Minibinder variants against a bacterial EthD domain-containing protein

A lone histidine stood out in the binding site of the target, a bacterial EthD domain-containing protein. It sat in a loop, while the rest of the site combined largely hydrophobic strands, small loop residues and helices bearing several amide side chains. The binder was a 73-residue minibinder. All structures and outcomes described here were computed by a prediction model rather than measured, and real binding may differ.

Target sequence: MYVFTCLYHHPEDPQAFDDHFFAVHAPLARKVVELGLRSATATKLDPNPDGSPPPFHVKVDIVADSAEALQAAMNTPEGQAAQADMANFAGAGFVLFTGEVVDEIRPEFPRGT

Starting binder sequence: SNVNMVVEFNPGQAELIQQWFNLPGEYGRLLRQIKERAERRGFSPRELRRRIQALDAIFARKIAELQEEADRQ

A model of the two together, with the target as the first chain:
């Protein structure tokens, strides 16, 4: 399994970010996931203990079968549209990275244990 | 892979982001080709390691150049 991560920096207007992200960007991302990716998650990071903004506003993780599967999905019109839409809400920038899943620990019997 | 794929982008850098998305798949394909040739030709462990290190250096350079270009824009 292969993971792509996007860390969005804290925006000037967090409400405007969230409004566009969930109303517009998330539906575009769904279309990309439907092309053969395993999942996409968006995590809103908690404020620091002192109430200040977290180091990043939102963390996106996309899981694919392989680096090649991720590349193939992102090279589609749907992938290009999702990438282009980032200009509409992510003006503060973002950090992108990828990696291979080398270990996974799950409950042995989450049901009927 | 020993290649660090982390890059800082701004949203107006779509062409650089597209280039970045292509690199993991290209690396994986080329690494697989090196391993298949090693099996076919019987490369020593040292020769296999040298070829993989050369591939890693090429992709480390590509990532550094993407970050430098992203910083310049």
């Amino acid at each position: 399994m292969y993971v792509f991560t996007c860390l969005y920096h804290h925006p000037e207007d967090p409400q405007a970010f969230d409004d566009h992200f969930f109303a517009v960007h998330a539906p575009l991302a769904r279309k990309v996931v439907e092309l053969g990716l395993r999942s996409a998650t968006a995590t809103k990071l908690d404020p620091n203990p002192d109430g200040s903004p977290p180091p990043f506003h939102v963390k996106v993780d996309i899981v694919a079968d392989s680096a090649e599967a991720l590349q193939a999905a992102m090279n589609t019109p749907e992938g290009q549209a999702a990438q282009a839409d980032m200009a509409n809400f992510a003006g503060a920038g973002f950090v992108l990275f990828t990696g291979e899943v080398v270990d996974e620990i799950r409950p042995e019997f989450p049901r009927g244990t | 892979s020993n290649v660090n794929m982390v890059v800082e982008f701004n949203p107006g850098q779509a062409e650089l982001i597209q280039q970045w998305f292509n690199l993991p798949g290209e690396y994986g394909r080329l690494l697989r080709q090196i391993k298949e040739r090693a099996e076919r030709r019987g490369f020593s462990p040292r020769e296999l390691r040298r070829r993989i290190q050369a591939l890693d250096a090429i992709f480390a350079r590509k990532i550094a150049e993407l970050q430098e270009e992203a910083d310049r824009q």

In the starting model, binder residues V7 and F9 formed backbone hydrogen bonds with target L96 and F94, and binder E8 reached the histidine, H9. The binder's first helix laid I17, W20 and F21 against the target, while its Q18, N22 and R32 made polar contacts. Each variant was built from, and compared with, the best design up to that point, called the template.

Variant 1. Changing Q to I at position 18 and R to V at position 29, both in the binder's first helix, greatly decreased predicted affinity. In the template, Q18 hydrogen-bonded to target N75 and R29 grazed target E68. Neither new side chain could make polar interactions, but the variant could not be placed reliably on the target, and the effects of the mutations were not separable.

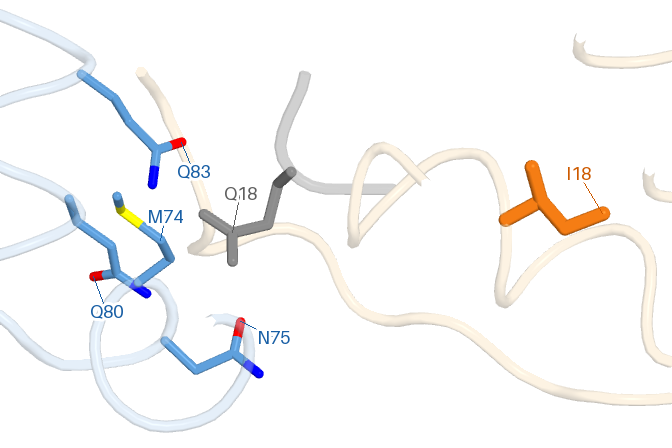
Q to I at position 18, overlaid on the template's pose, with the old side chain in gray, the new one in orange and target M74, N75, Q80 and Q83 in blue. These views use one predicted model apiece and draw its polar contacts as dashes; the text follows the consensus of the predictions, so the two can differ.

Variant 2. R to E at position 29 was predicted to be tolerated. The glutamate kept no stable contact where the arginine had brushed target E68. Binder R32 also lost its salt bridge to E68, and binder P24 its contact with target Y2. These interactions apparently mattered little here, and the template was retained.

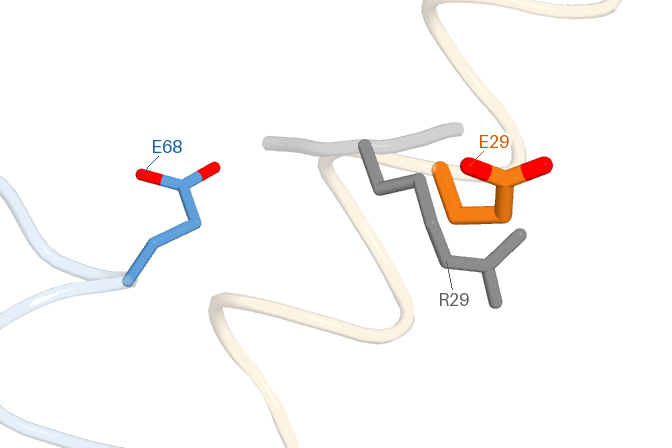
R to E at position 29, shown with target E68.

Variant 3. F to D at position 9, combined with Q to R at position 18, was predicted to be severely damaging. F9 had rested against target F94 and L96 from the binder's strand, and Q18 had bonded to target N75. No dependable binding mode emerged. A carboxylate would plausibly be unwelcome on that hydrophobic patch, although the arginine may have contributed too.

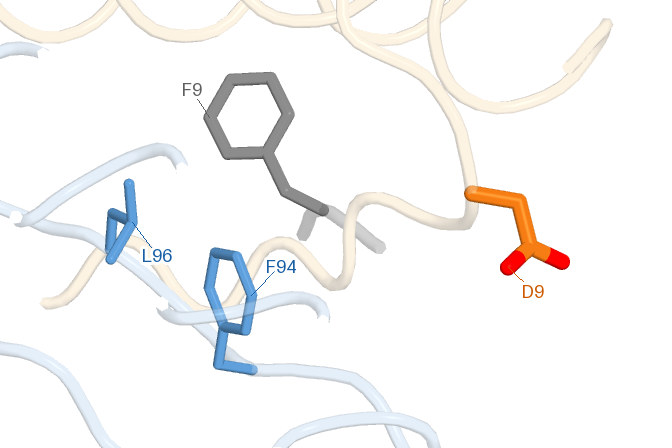
F to D at position 9, overlaid on the template's pose beside target F94 and L96.

Variant 4. Predicted affinity decreased with E to D at position 8 and I to Y at position 17. E8 had hydrogen-bonded to target H9, and I17 had nestled among target Q83, F94 and L96. The new contacts were uncertain. The shorter aspartate may have fallen short of the histidine, the bulky tyrosine may have crowded its neighbours, or both.

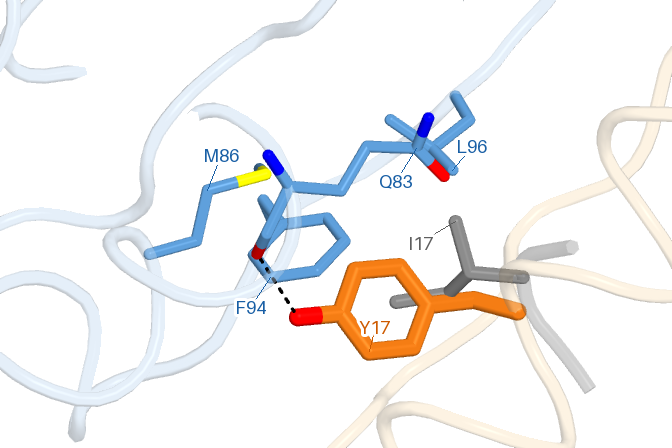
I to Y at position 17, with target Q83, M86, F94 and L96.

Variant 5. F to Q at position 9 and F to W at position 21 were together predicted to be damaging. In the template, F9 covered target F94 and L96, while F21 lay among target F4, L70, M74 and Q83. The model did not settle on a placement for the variant. Added polarity on the strand and added bulk on the helix were both possible causes.

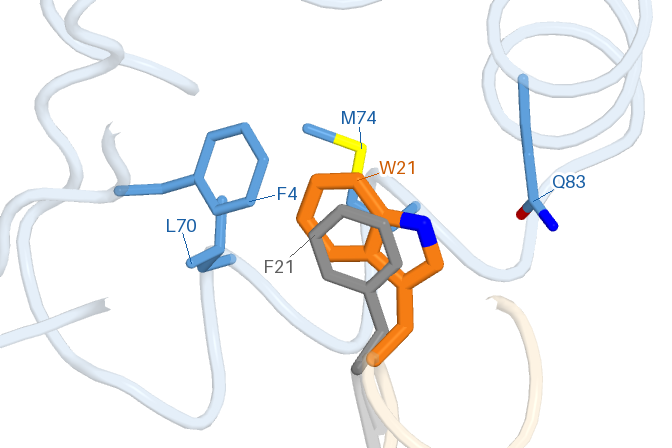
F to W at position 21, with target F4, L70, M74 and Q83.

Variant 6. On its own, Q to I at position 18 decreased predicted affinity. Isoleucine could not replace the glutamine's hydrogen bond to target N75, and the complex was no longer modelled with confidence. A branched, nonpolar side chain probably suited this amide-rich part of the target less well than a flexible, polar one.

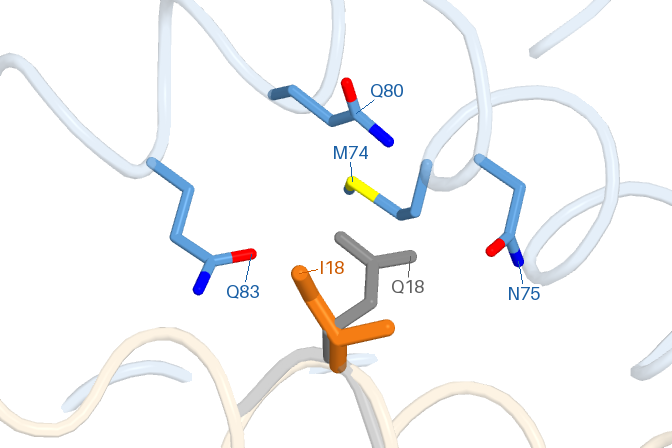
Q to I at position 18, near target M74, N75, Q80 and Q83.

Variant 7. The pairing of I to T at position 17 with F to L at position 21 lowered predicted affinity. I17 had reached target F94 and L96, F21 had reached target F4, L70 and M74, and both had touched target Q83. Each mutation removed hydrophobic surface from the helix, a plausible cause, but there was no trustworthy structure to support that reading.

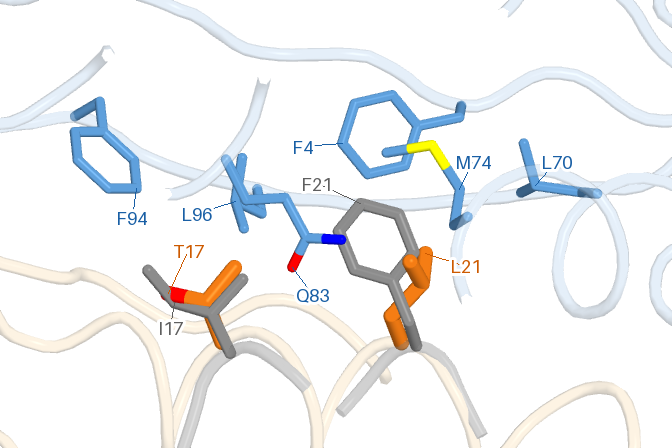
F to L at position 21 and I to T at position 17, with target F4, L70, M74, Q83, F94 and L96.

Variant 8. I to V at position 17 increased predicted affinity. Valine kept the isoleucine's contacts with target Q83, F94 and L96, and neighbouring binder Q18 gained a hydrogen bond to Q83. Trimming the side chain while keeping it branched and nonpolar may have let the helix sit more comfortably. This variant became the template.

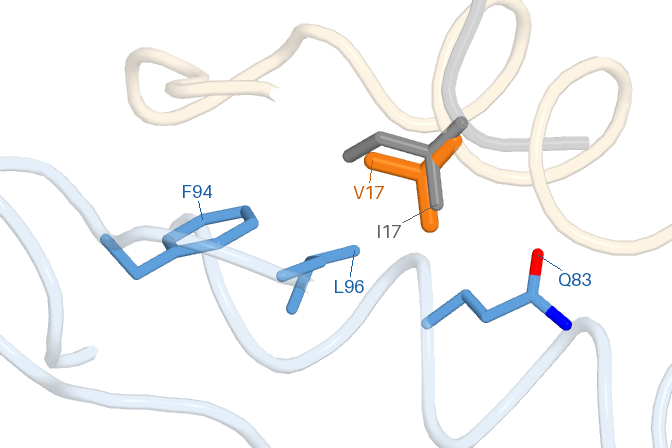
I to V at position 17, among target Q83, F94 and L96.

Variant 9. V to Q at position 6, in the loop before the binder's strand, was predicted to be advantageous. Valine had touched only target F97, whereas glutamine lay against both V95 and F97. Alternate residues of a strand project from the same face, and the longer side chain was probably better able to span them. The mutation was carried forward.

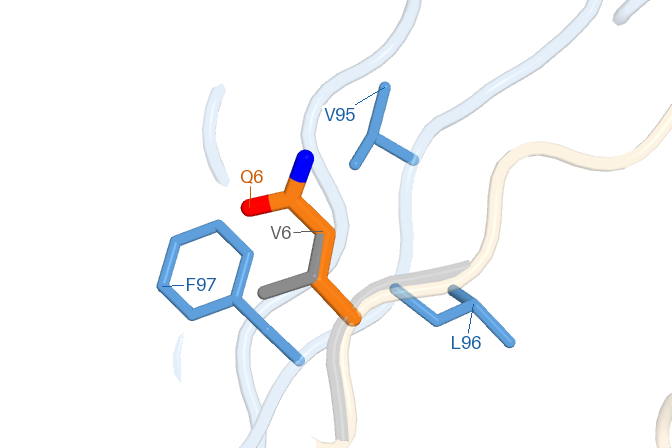
V to Q at position 6, beside target V95, L96 and F97.

Variant 10. With Q to V at position 6 and E to I at position 26, predicted affinity decreased sharply. Position 6 lost target V95 and kept F97, while position 26, in the first helix, only skimmed target Q71 before and after. Undoing the previous gain probably explained part of the drop. The isoleucine may have added to it, but its contacts did not show how.

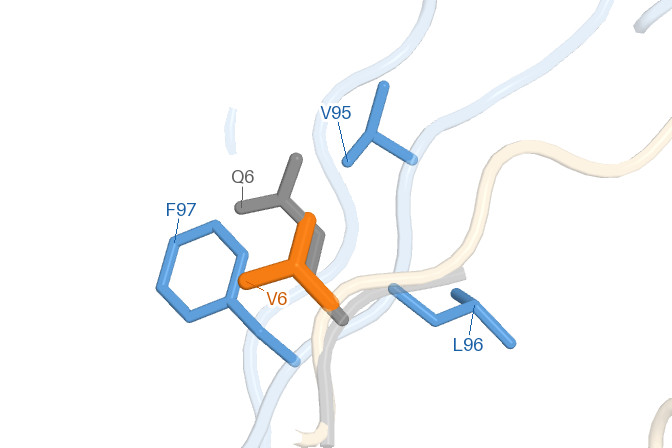
Q to V at position 6, beside target V95, L96 and F97.

Variant 11. E to L at position 8 was predicted to be highly damaging. In the template, this strand glutamate hydrogen-bonded to target H9 and lay against H9 and V95. With leucine, the binder found no reliable position on the target. Leucine offered nonpolar bulk but no hydrogen-bond acceptor, which suggested that the polar interaction with the histidine was important.

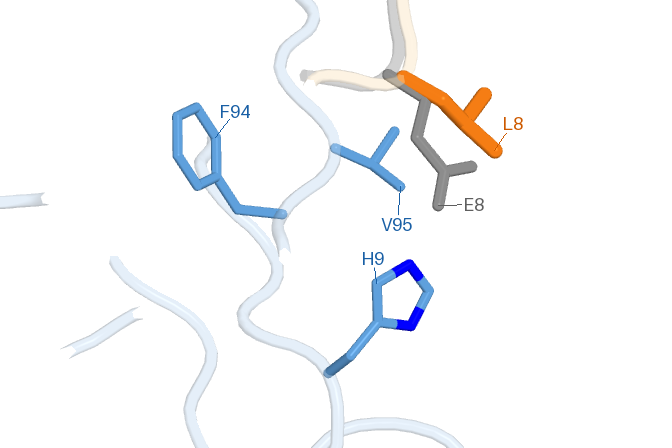
E to L at position 8, with target H9, F94 and V95.

Variant 12. Mutating G to A at position 12 caused a large decrease in predicted affinity. The glycine, in the loop between strand and helix, had only grazed target A87. Alanine made no lasting contact, and binder P11 gained one with target F94. These small shifts did not explain the result. The loop may have needed a backbone conformation that glycine adopts more easily.

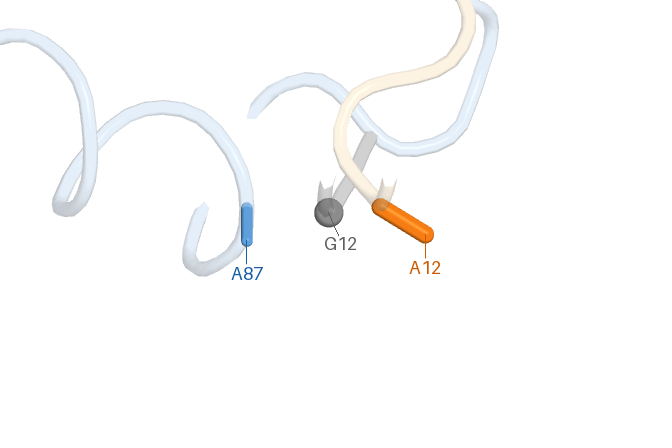
G to A at position 12, near target A87.

Variant 13. P to A at position 11, together with P to V at position 24, increased predicted affinity. In the loop, A11 kept the proline's contact with target G91 but gave up A87 and A90. In the helix, V24 retained target Y2 and added A67 and T98. Elsewhere, binder E8 no longer lay against target V95, nor binder N22 against target Q71, though their hydrogen bonds remained. Broader packing at position 24 or release of proline's backbone constraints could have helped, but neither mutation was tested alone. Both entered the template.

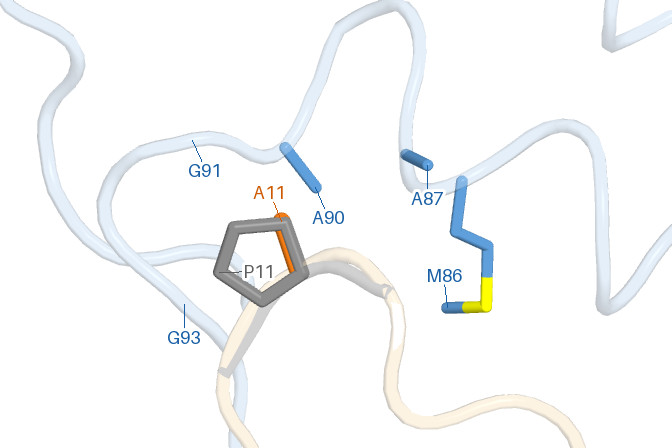
P to A at position 11, with target M86, A87, A90, G91 and G93.

Variant 14. F to N at position 21 was predicted to be damaging. The phenyl ring had filled the space among target F4, L70, M74 and Q83, of which asparagine reached only M74. Binder Q18 also lost its hydrogen bond to Q83. A small, polar side chain probably left this mostly hydrophobic pocket underfilled.

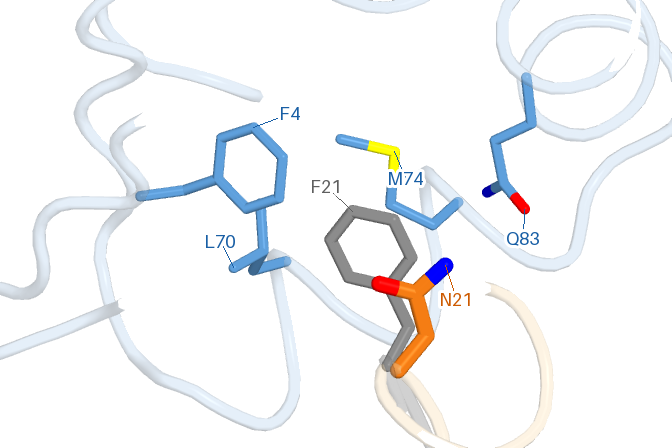
F to N at position 21, among target F4, L70, M74 and Q83.

Variant 15. A to Q at position 14, early in the first helix, left predicted affinity about the same. Glutamine kept the alanine's contact with target Q83, extended to A84 and hydrogen-bonded to the backbone of Q80. Binder E8 regained target V95, but binder Q18 lost its bond to Q83. The gains and the loss may have cancelled, and the template kept alanine.

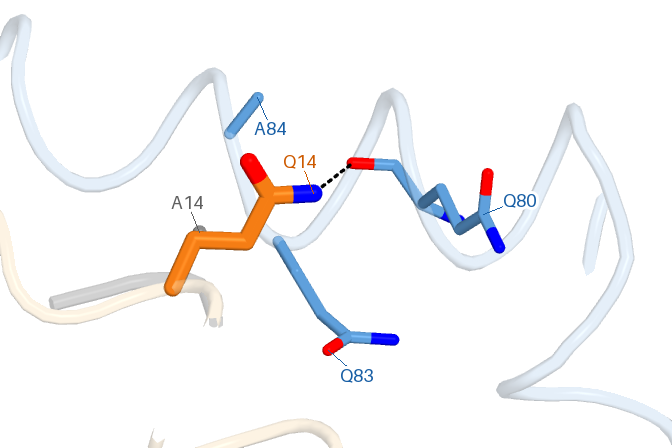
A to Q at position 14, with target Q80, Q83 and A84.

Variant 16. Q to E at position 6 and N to D at position 22 were jointly predicted to be tolerated. E6 still lay across target V95 and F97, and D22 still hydrogen-bonded to target Q71 and N75. Each acid resembled the amide it replaced, so shape and the ability to accept hydrogen bonds seemed to matter more than charge. Neither mutation was adopted.

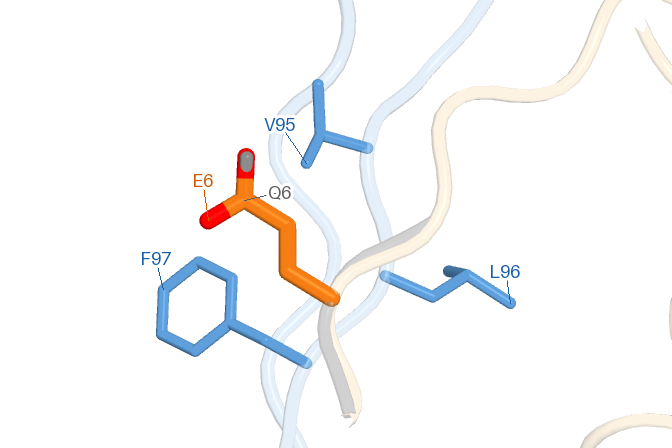
Q to E at position 6, alongside target V95, L96 and F97.

Variant 17. After N to Q at position 22, predicted affinity was essentially unchanged. The longer amide preserved the hydrogen bonds to target Q71 and N75 and also leaned on Q71, while binder Q18 lost its bonds to target N75 and Q83. The new packing may have compensated, or the value of Q18 may not have rested on those bonds alone. The template stayed as it was.

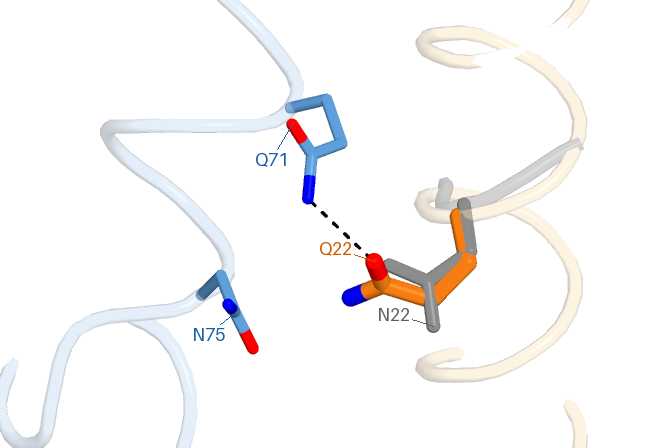
N to Q at position 22, with target Q71 and N75.

Variant 18. Combining V to Y at position 7 with V to S at position 17 greatly decreased predicted affinity. Tyrosine preserved the strand's backbone hydrogen bond to target L96. Serine hydrogen-bonded to target Q83 but lost the valine's packing against Q83, F94 and L96. That loss of nonpolar contact was the more visible explanation, although a cost from the tyrosine could not be excluded.

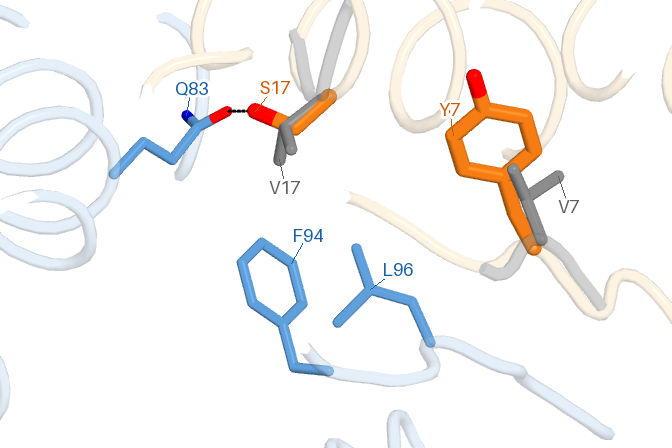
V to S at position 17 and V to Y at position 7, with target Q83, F94 and L96.

Variant 19. W to V at position 20 was predicted to be severely damaging. From the first helix, tryptophan had spread over target F4, L96, F97 and T98, whereas valine scarcely reached L96. Binder M5 gained a backbone hydrogen bond to T98, and binder V7 and E8 gained contacts with target L96 and V95, respectively. These additions apparently could not replace the broad indole surface.

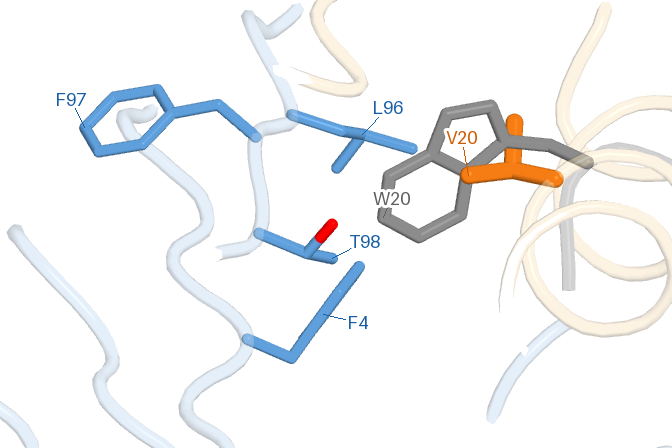
W to V at position 20, with target F4, L96, F97 and T98.

The best design overall was variant 13, with a confidently modelled interface and a predicted affinity far above that of the start. It carried V to Q at position 6, P to A at position 11, I to V at position 17 and P to V at position 24.

Final binder sequence: SNVNMQVEFNAGQAELVQQWFNLVGEYGRLLRQIKERAERRGFSPRELRRRIQALDAIFARKIAELQEEADRQ

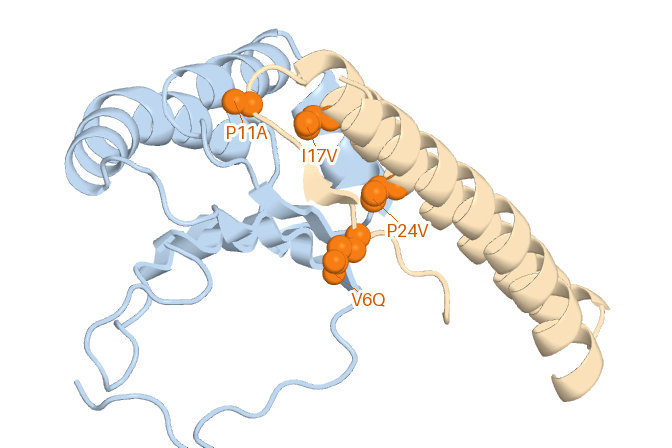
The whole final complex, with the target in pale blue, the binder in pale orange and the side chains that differ from the start as orange spheres.

Against this target, the predictions favored a binder that paired a short strand with target F94 and L96 and covered the neighbouring hydrophobic surface with a helix. On that helix, they favored large aromatics, W20 and F21, and a compact nonpolar residue at position 17, where valine outranked isoleucine. Along the strand and its flanking loops, they favored a long side chain such as Q or E at position 6, glutamate at position 8 facing target H9, and glycine at position 12. Binder F9 appeared worth keeping, though it was only replaced alongside other mutations, and binder A11 and V24 were supported only as a pair.

Facing the target's helical amides, the predictions favored glutamine at binder position 18 and accepted N, D or Q at position 22. Positions 14 and 29 also allowed change. They disfavored shrinking the helix aromatics, placing leucine at position 8 or isoleucine at position 18, and putting even an alanine at position 12. Polar residues at position 9, polar or bulky ones at position 17 and tryptophan at position 21 also looked best avoided, on the weaker evidence of paired mutations.